The starting design, a 63-residue minibinder, sat against General stress protein 26 from Paracoccus, pairing one strand with a strand of the target and laying a helix across the neighboring sheet. All structures and binding outcomes described here were computed, not measured.

Target sequence: MYDQDVIDRIWALADRMDPCMFVTTTNDRAHARPVFARVRKNEGAIYVLTDINGHKLDQIAENPAVLLAFSDERGNDYAVIHGTAKVEQDAAKAKDLWRYSDETFFKSPDNPDLRVVTVHPDSAELWDGSHLVITGAKILAERLVGADVELVENAKVDHLR

Starting design: MIFEFKLKMIDAEGTLSSQTVDMEVPDGPDAEDQAKKFISMYLRVIKLANGIVEFEFSVKKKD

In silico complex, binder last:
């Protein structure tokens, strides 16, 4: 499997799978919950809208290393993205990310209780069940993110491979 | 609602490890079924990522 094909498939799987499992770790315990990931491949980031009272915010403050798990039950494709999370109040980004269905959970993108979790990928792995045997591949952040920022200024040979 | 899963895992070399996973799901009559569905998704990925060949777990409701 070519690295660029793996990179494209990781981003495509992340973009189409709702919900995914968002995993935080504190005190040697994993904490998991479903979230609706807002994938921005061209920004090299994945976003989650959440409420200021969510348990994940305190967990991220204690340990910003997070994991997103994506599973396509129909296609036997699986991915994990290991990332570093940060939490900000950012109404402009929330408006940029906003979907109609978010009104049910958050009322508006200007809601003062709304937070944006930004996940910057550190590495990702894909397991491809589309063949008769599940094949795993791991991609580091510089290749994963570099493939998304193909705007003329910063493509490096290593990121293109 | 939060369901606590305690996992005991064995990798291909026979090394034992354990992990506790707190699964948060919406309240409701289907909460335990949802927690089992989501833990299955998590376990499938973790099994692949960590080369786990055998595991067992217990589950209990926390809240």
């Amino acid at each position: 499997m070519y690295d660029q094909d793996v990179i494209d498939r990781i981003w495509a799987l992340a973009d189409r799978m709702d919900p995914c499992m968002f995993v935080t770790t504190t005190n040697d315990r994993a904490h998991a919950r479903p979230v609706f990931a807002r994938v921005r491949k061209n920004e090299g980031a994945i976003y989650v809208l959440t409420d200021i009272n969510g348990h994940k915010l305190d967990q991220i403050a204690e340990n910003p290393a997070v994991l997103l798990a994506f599973s396509d039950e129909r296609g036997n494709d699986y991915a994990v993205i290991h990332g570093t999370a940060k939490v900000e109040q950012d109404a402009a980004k929330a408006k940029d990310l906003w979907r109609y269905s978010d009104e049910t959970f958050f009322k508006s993108p200007d809601n003062p209780d709304l937070r944006v979790v930004t996940v910057h990928p550190d590495s990702a792995e894909l397991w491809d069940g589309s063949h008769l045997v599940i094949t795993g591949a791991k991609i580091l952040a510089e290749r994963l993110v570099g493939a998304d920022v193909e705007l003329v200024e910063n493509a490096k040979v290593d990121h293109l491979r | 609602m939060i369901f606590e899963f305690k996992l005991k895992m064995i990798d291909a070399e026979g090394t034992l490890s354990s992990q506790t996973v707190d699964m948060e799901v919406p309240d409701g009559p289907d909460a335990e079924d949802q927690a089992k569905k989501f833990i299955s998704m998590y376990l499938r990925v973790i099994k692949l990522a960590n080369g786990i060949v055998e595991f067992e777990f217990s589950v209990k409701k926390k809240d």

The binder's second strand made backbone hydrogen bonds to the target's Ala30 and Ala32, flanked by salt bridges to target Arg29 and Arg33. Its helix covered target residues from Met21 and Pro34 across to Tyr78 and Trp127. Each candidate was made from, and compared with, the best design so far, called the incumbent.

The first candidate carried Ala12→Asp, in a binder loop with no steady target contact. Predicted binding after this replacement was weaker. The aspartate made no steady contact either, so the contacts did not explain the loss.

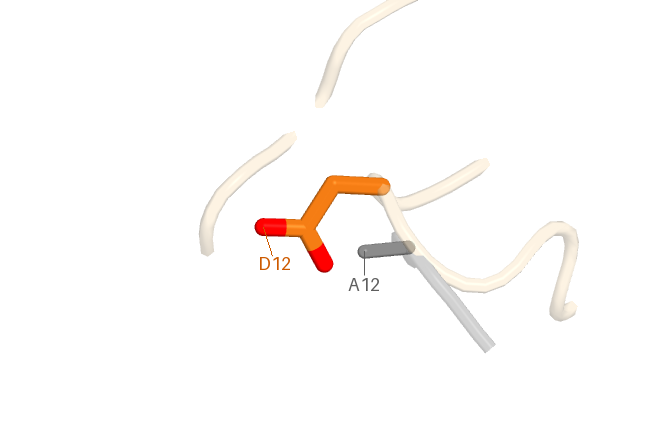
Ala12→Asp, with no target residue near enough to draw; close-ups show the old side chain in gray, the new one in orange and target residues in blue. These views use one predicted model apiece and draw its polar contacts as dashes; the text goes by what most predictions agree on, which may be fewer bonds.

The next combined Glu24→Arg, Leu48→Tyr and Lys62→Leu. Glu24 had formed a salt bridge with target Arg33 and touched His55, Leu48 had rested on target Tyr78 and Trp127, and Lys62 had lain near the like-charged target Arg29. One would expect this variant to bind much more weakly than the incumbent. It could not be placed reliably on the target. Setting an arginine opposite Arg33 plausibly turned attraction into repulsion, although the other replacements may have contributed.

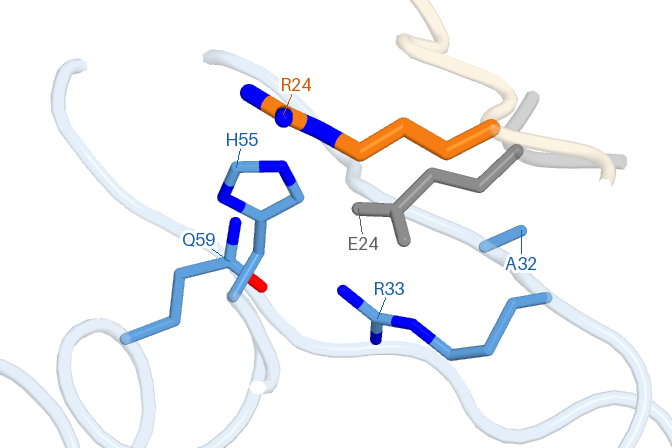
Glu24→Arg, overlaid on the incumbent's pose, with target Ala32, Arg33, His55 and Gln59.

Ala49→Ser altered a helix residue that lay against target Trp127. Were the binder to take it on, the predicted result would be a loss of binding. The serine hydrogen-bonded to target Glu125, but the Trp127 contact disappeared, as did that between binder Val45 and target Tyr78. The new polar bond apparently did not repay the lost aromatic packing.

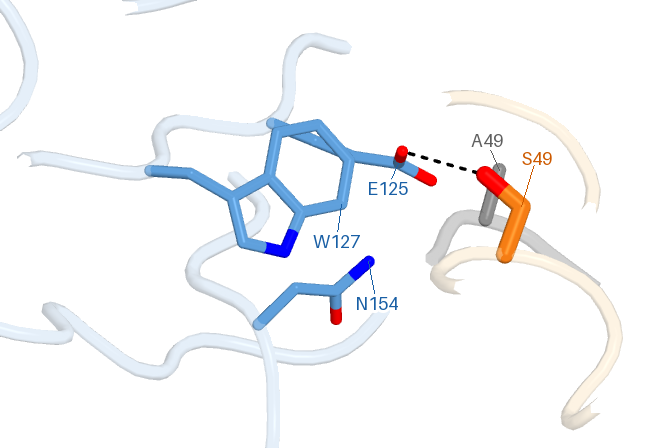
Ala49→Ser, with target Glu125, Trp127 and Asn154.

Met23→Leu changed a strand residue nestled against target Met21 and Ala32. Introducing it sharply decreased the predicted affinity, and no dependable binding arrangement emerged. Leucine is also hydrophobic, but it is shorter and branched, and may have been unable to fill the space as flexible methionine did.

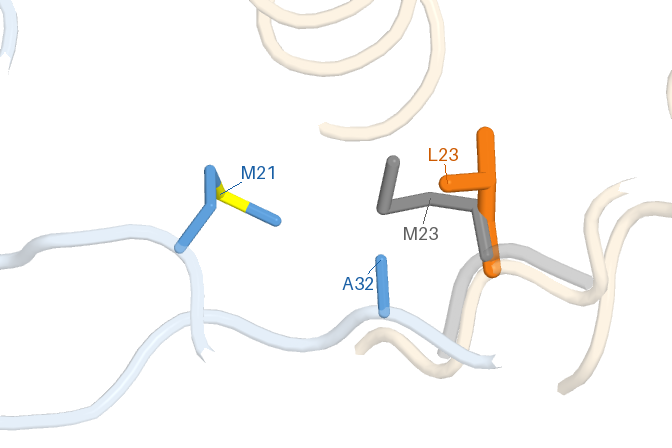
Met23→Leu, overlaid on the incumbent's pose, with target Met21 and Ala32.

Ala12→Asp then returned alongside Arg44→Ala and Gly51→His. Of the old residues only Arg44 had steadily touched the target, at Tyr78. The computed effect on binding was favorable, and this candidate became the incumbent. Ala44 still met Tyr78, the loop positions stayed clear of the target, and binder Met41 gained a backbone hydrogen bond to target Ser71. Removing the long arginine may have let the helix settle. Since Asp12 alone had been unfavorable, the gain probably involved Ala44 or His51, but neither was isolated.

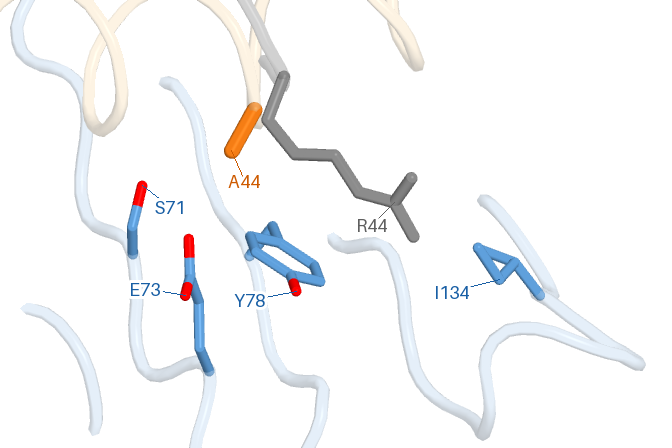
Arg44→Ala, with target Ser71, Glu73, Tyr78 and Ile134.

Met23→Leu was tried on this new background, where the methionine still touched target Met21 and Ala32. Modelled binding after the replacement was far weaker. Leucine kept Ala32 but lost Met21, and the binder shifted. Its Met41 traded the Ser71 hydrogen bond for packing along target Ala69, Phe70 and Ser71, while its Glu24 and Tyr42 lost their packing with target Arg33 and Val23, respectively. Both leucine candidates suggested that methionine's reach helped seat the whole interface.

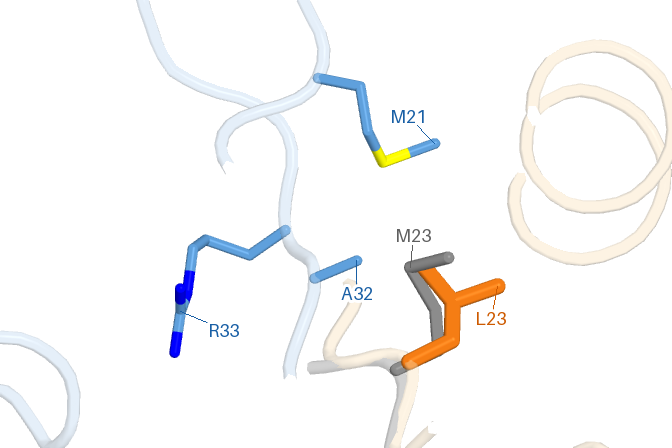
Met23→Leu, with target Met21, Ala32 and Arg33.

Asp22→Pro and Glu24→Arg came together. Both old residues had hydrogen-bonded to the target's backbone, with salt bridges to its Arg29 and Arg33, respectively. One would expect this variant to bind far less tightly, and its position on the target was uncertain. Proline lacks the amide hydrogen used in strand pairing, and neither new residue could form a salt bridge with arginine, so either might have been responsible.

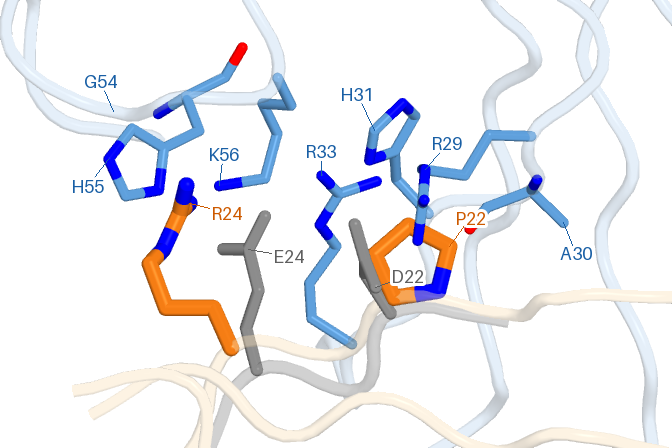
Asp22→Pro and Glu24→Arg, overlaid on the incumbent's pose, with target Arg29, Ala30, His31, Arg33 and His55.

Another candidate paired Thr20→Val with Phe38→Tyr. Thr20 had touched target Arg29 and bonded to the backbone of Ala30, while Phe38 had covered target Met21 and Pro34. Were the binder to take on both, the predicted result would be improved binding, and both were carried forward. Val20 kept the backbone bond, and Tyr38 kept the ring's contacts. Valine suits a strand and tyrosine preserves an aromatic face, but no new contact explained the gain or distinguished their contributions.

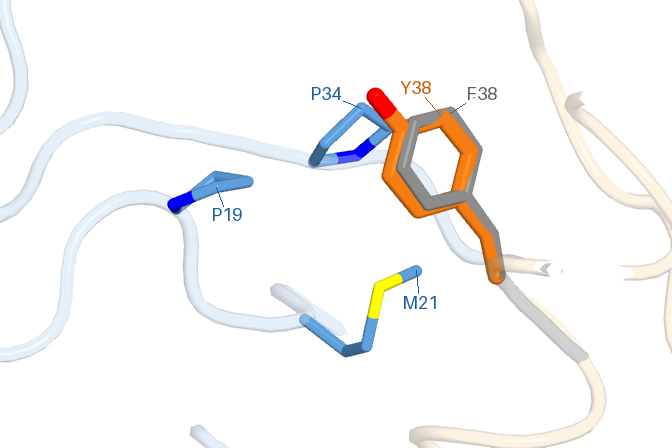
Phe38→Tyr, with target Pro19, Met21 and Pro34.

Glu4→Asp and Asp22→Met changed the binder's salt-bridge partners for target Arg29. Introducing them greatly decreased the computed affinity and left the complex poorly defined. With one acid shortened and the other removed, Arg29 probably lacked a well-placed countercharge.

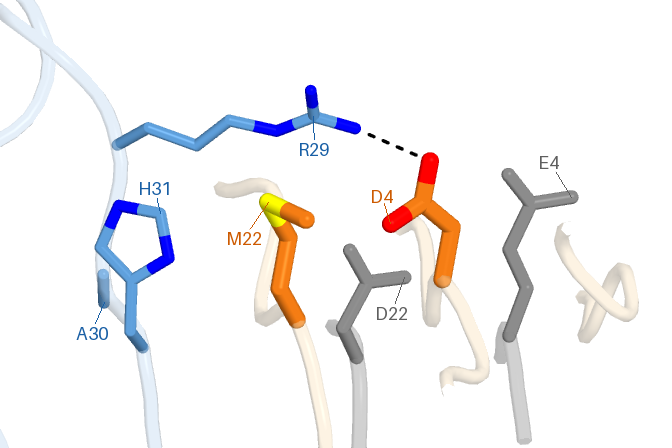
Glu4→Asp and Asp22→Met, with target Arg29, Ala30 and His31.

Val21→Tyr and Ala44→Ile enlarged residues that touched target Ala30 and Tyr78, respectively. Their predicted effect on binding was strongly detrimental, with no trustworthy fit to the target. Crowding was possible at either site. Position 44 had earlier accommodated arginine, so any difficulty there would more likely reflect isoleucine's branching than size alone.

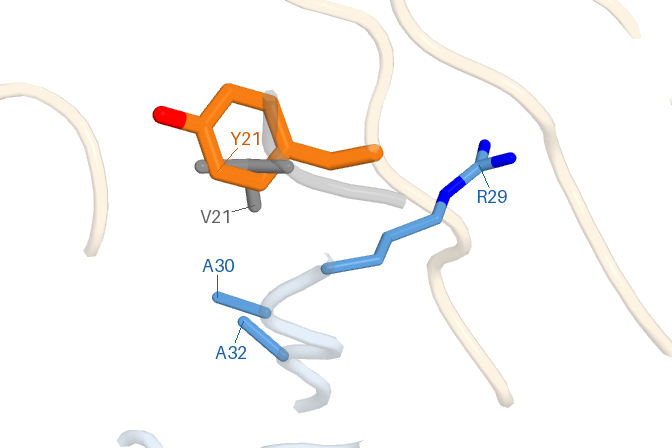
Val21→Tyr, with target Arg29, Ala30 and Ala32.

Val20→Phe, Tyr38→Arg and Ala44→Gln followed. Val20 had paired with the backbone of target Ala30, Tyr38 had lain over target Met21 and Pro34, and Ala44 had met target Tyr78. Binding after these replacements was predicted to be much weaker, and no clear docking arrangement was found. A charge in place of the ring over a nonpolar patch was one plausible cause among the three.

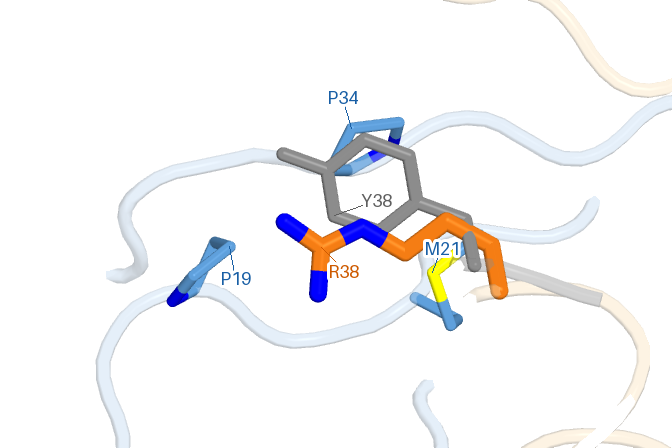
Tyr38→Arg, with target Pro19, Met21 and Pro34.

The next candidate carried Gln19→Ala, Asp22→Glu and Tyr38→Gln. Gln19 had only grazed target Ala30, whereas Asp22 had engaged target Arg29 and Tyr38 had covered target Met21 and Pro34. One would expect this variant to bind far more weakly than the incumbent. Its placement was unreliable. Keeping a negative charge at position 22 was thus insufficient here, perhaps because glutamate was too long or because the aromatic ring at 38 was gone.

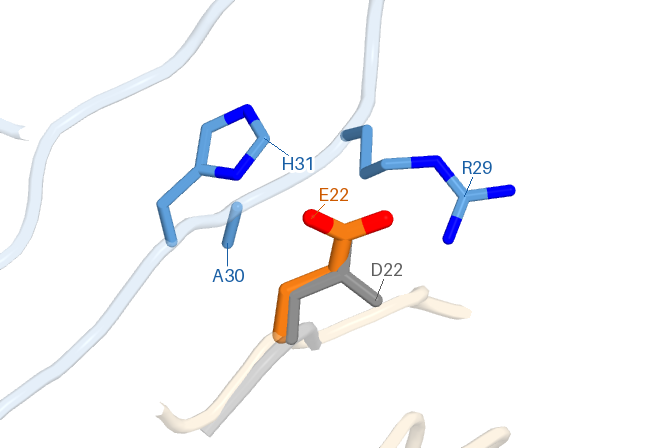
Asp22→Glu, overlaid on the incumbent's pose, with target Arg29, Ala30 and His31.

Met41→Lys altered a helix residue in light contact with target Pro19, Met21 and Ser71. Were the binder to adopt it, predicted binding would be about the same, so the incumbent stood. The lysine made a backbone hydrogen bond to Ser71 and a salt bridge with target Glu73. Exposed charge pairs often gain little over their interactions with water, which may have been the case here.

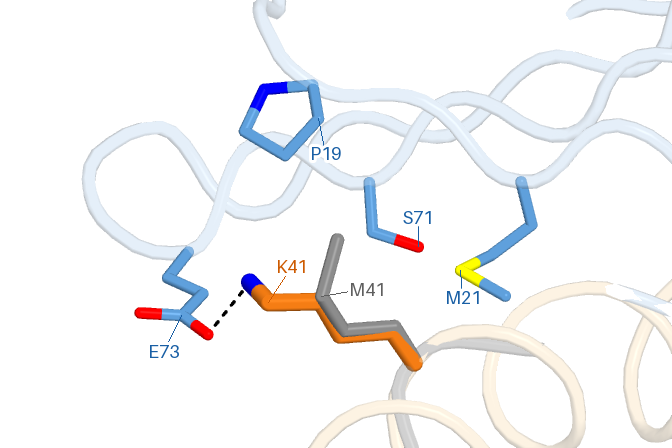
Met41→Lys, with target Pro19, Met21, Ser71 and Glu73.

Leu48→Trp enlarged a residue lodged against target Tyr78, Trp127 and Ile134. Introducing it decreased the predicted affinity. The tryptophan kept the aromatic neighbors but touched Gly129 instead of Ile134. Binder Val45 picked up target Ser71, while binder Val21 lost target Ala30, suggesting that the bulky ring had nudged the binder and loosened the strand's fit.

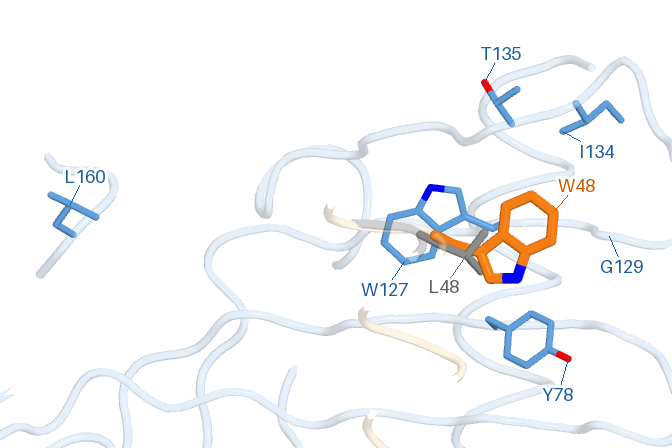
Leu48→Trp, with target Tyr78, Trp127, Gly129 and Ile134.

Ala49→Glu revisited the helix position beside target Trp127. Its modelled effect on binding was favorable, and it joined the incumbent. The glutamate stayed against Trp127 and hydrogen-bonded to target His82, while binder Val45 gained contact with target Val80. Unlike serine, it seemed long enough to pack with its methylene groups and still reach a polar partner, which apparently outweighed the nearby negative charge of target Glu125.

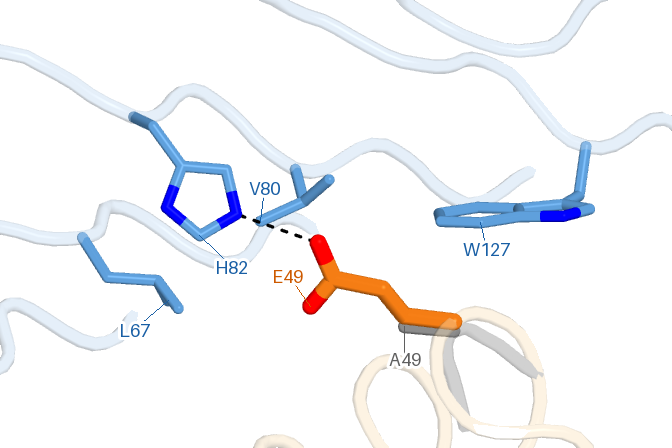
Ala49→Glu, with target Leu67, Val80, His82 and Trp127.

Pro26→Met, Met41→Lys and Glu54→Lys were then combined. Only Met41 had made a steady contact, a backbone hydrogen bond to target Ser71. Computed binding after these replacements was essentially unchanged, and none was kept. Lys41 formed the salt bridge with target Glu73 in place of that bond, and the other two stayed off the interface. Again the added charge pair seemed to offer no net benefit.

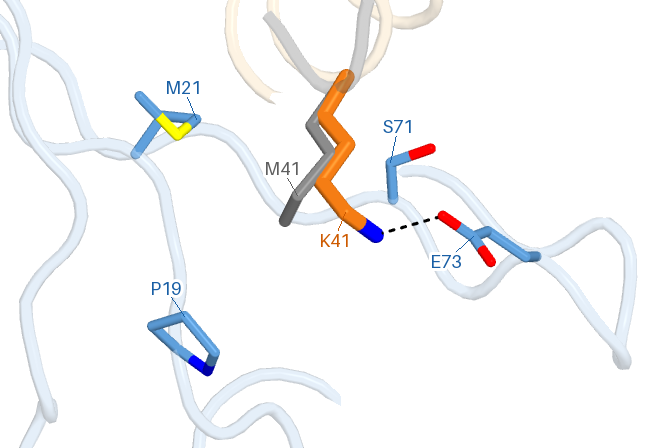
Met41→Lys, with target Pro19, Met21, Ser71 and Glu73.

Asp22→His, Tyr38→Leu and Lys62→Ala replaced, in turn, an acid paired with target Arg29, the ring over target Met21 and Pro34, and a positive charge near Arg29. One would expect this variant to bind much less tightly, and no convincing complex was obtained. Any relief from removing the lysine was presumably overwhelmed by losing the acid, the ring or both.

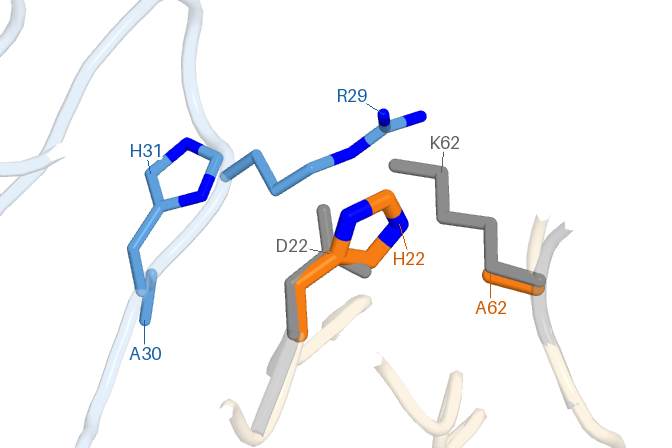
Asp22→His and Lys62→Ala, with target Arg29, Ala30 and His31.

A further candidate joined Val21→Lys, Ala44→Tyr and Glu49→Gln. Val21 had touched target Ala30, Ala44 target Tyr78, and Glu49 target His82 and Trp127. Were the binder to take these on, the predicted result would be a large loss of binding. Its orientation on the target was unresolved. Glutamine can still pack and hydrogen-bond, so a charge at 21 or a ring at 44 seemed likelier causes, though none was tested alone.

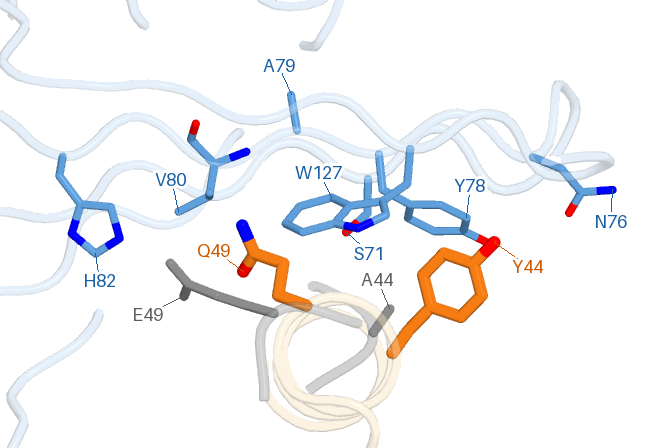
Ala44→Tyr and Glu49→Gln, overlaid on the incumbent's pose, with target Ser71, Tyr78, Val80, His82 and Trp127.

The best design overall therefore carried Ala12→Asp, Thr20→Val, Phe38→Tyr, Arg44→Ala, Ala49→Glu and Gly51→His. It was predicted to bind far better than the starting design, through a confidently modelled interface.

Final design: MIFEFKLKMIDDEGTLSSQVVDMEVPDGPDAEDQAKKYISMYLAVIKLENHIVEFEFSVKKKD

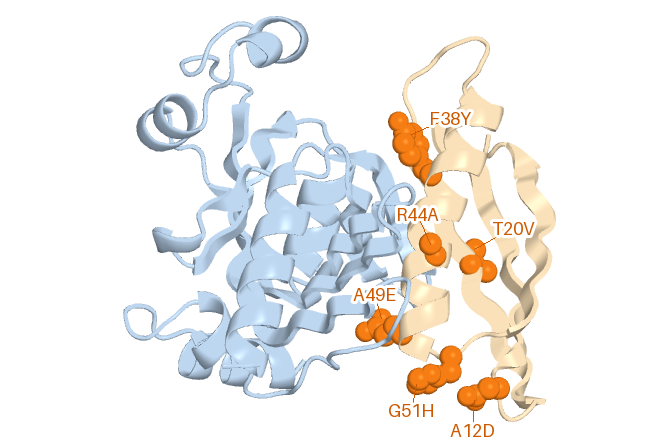
The final complex, with the target in pale blue, the binder in pale orange and side chains that differ from the start as orange spheres.

Against this target, the predictions favored a binder strand paired with target Ala30 and Ala32, with acids at binder positions 4 and 22 facing target Arg29 and another at 24 facing Arg33. Within that strand they favored valine at 20 and 21 and, most clearly, methionine at 23 reaching target Met21. On the binder's helix they favored an aromatic ring at 38 over target Met21 and Pro34, compact nonpolar residues at 44, 45 and 48 around target Tyr78, and glutamate at 49 spanning target Trp127 and His82. Position 41 accepted methionine or lysine.

The predictions disfavored leucine at 23, tryptophan at 48 and serine at 49, each tested alone. They also disfavored candidates that replaced Asp22, reversed the charge at 24, removed the ring at 38, or enlarged Val21 or Ala44, although those warnings rested on combined replacements whose individual costs remained unknown.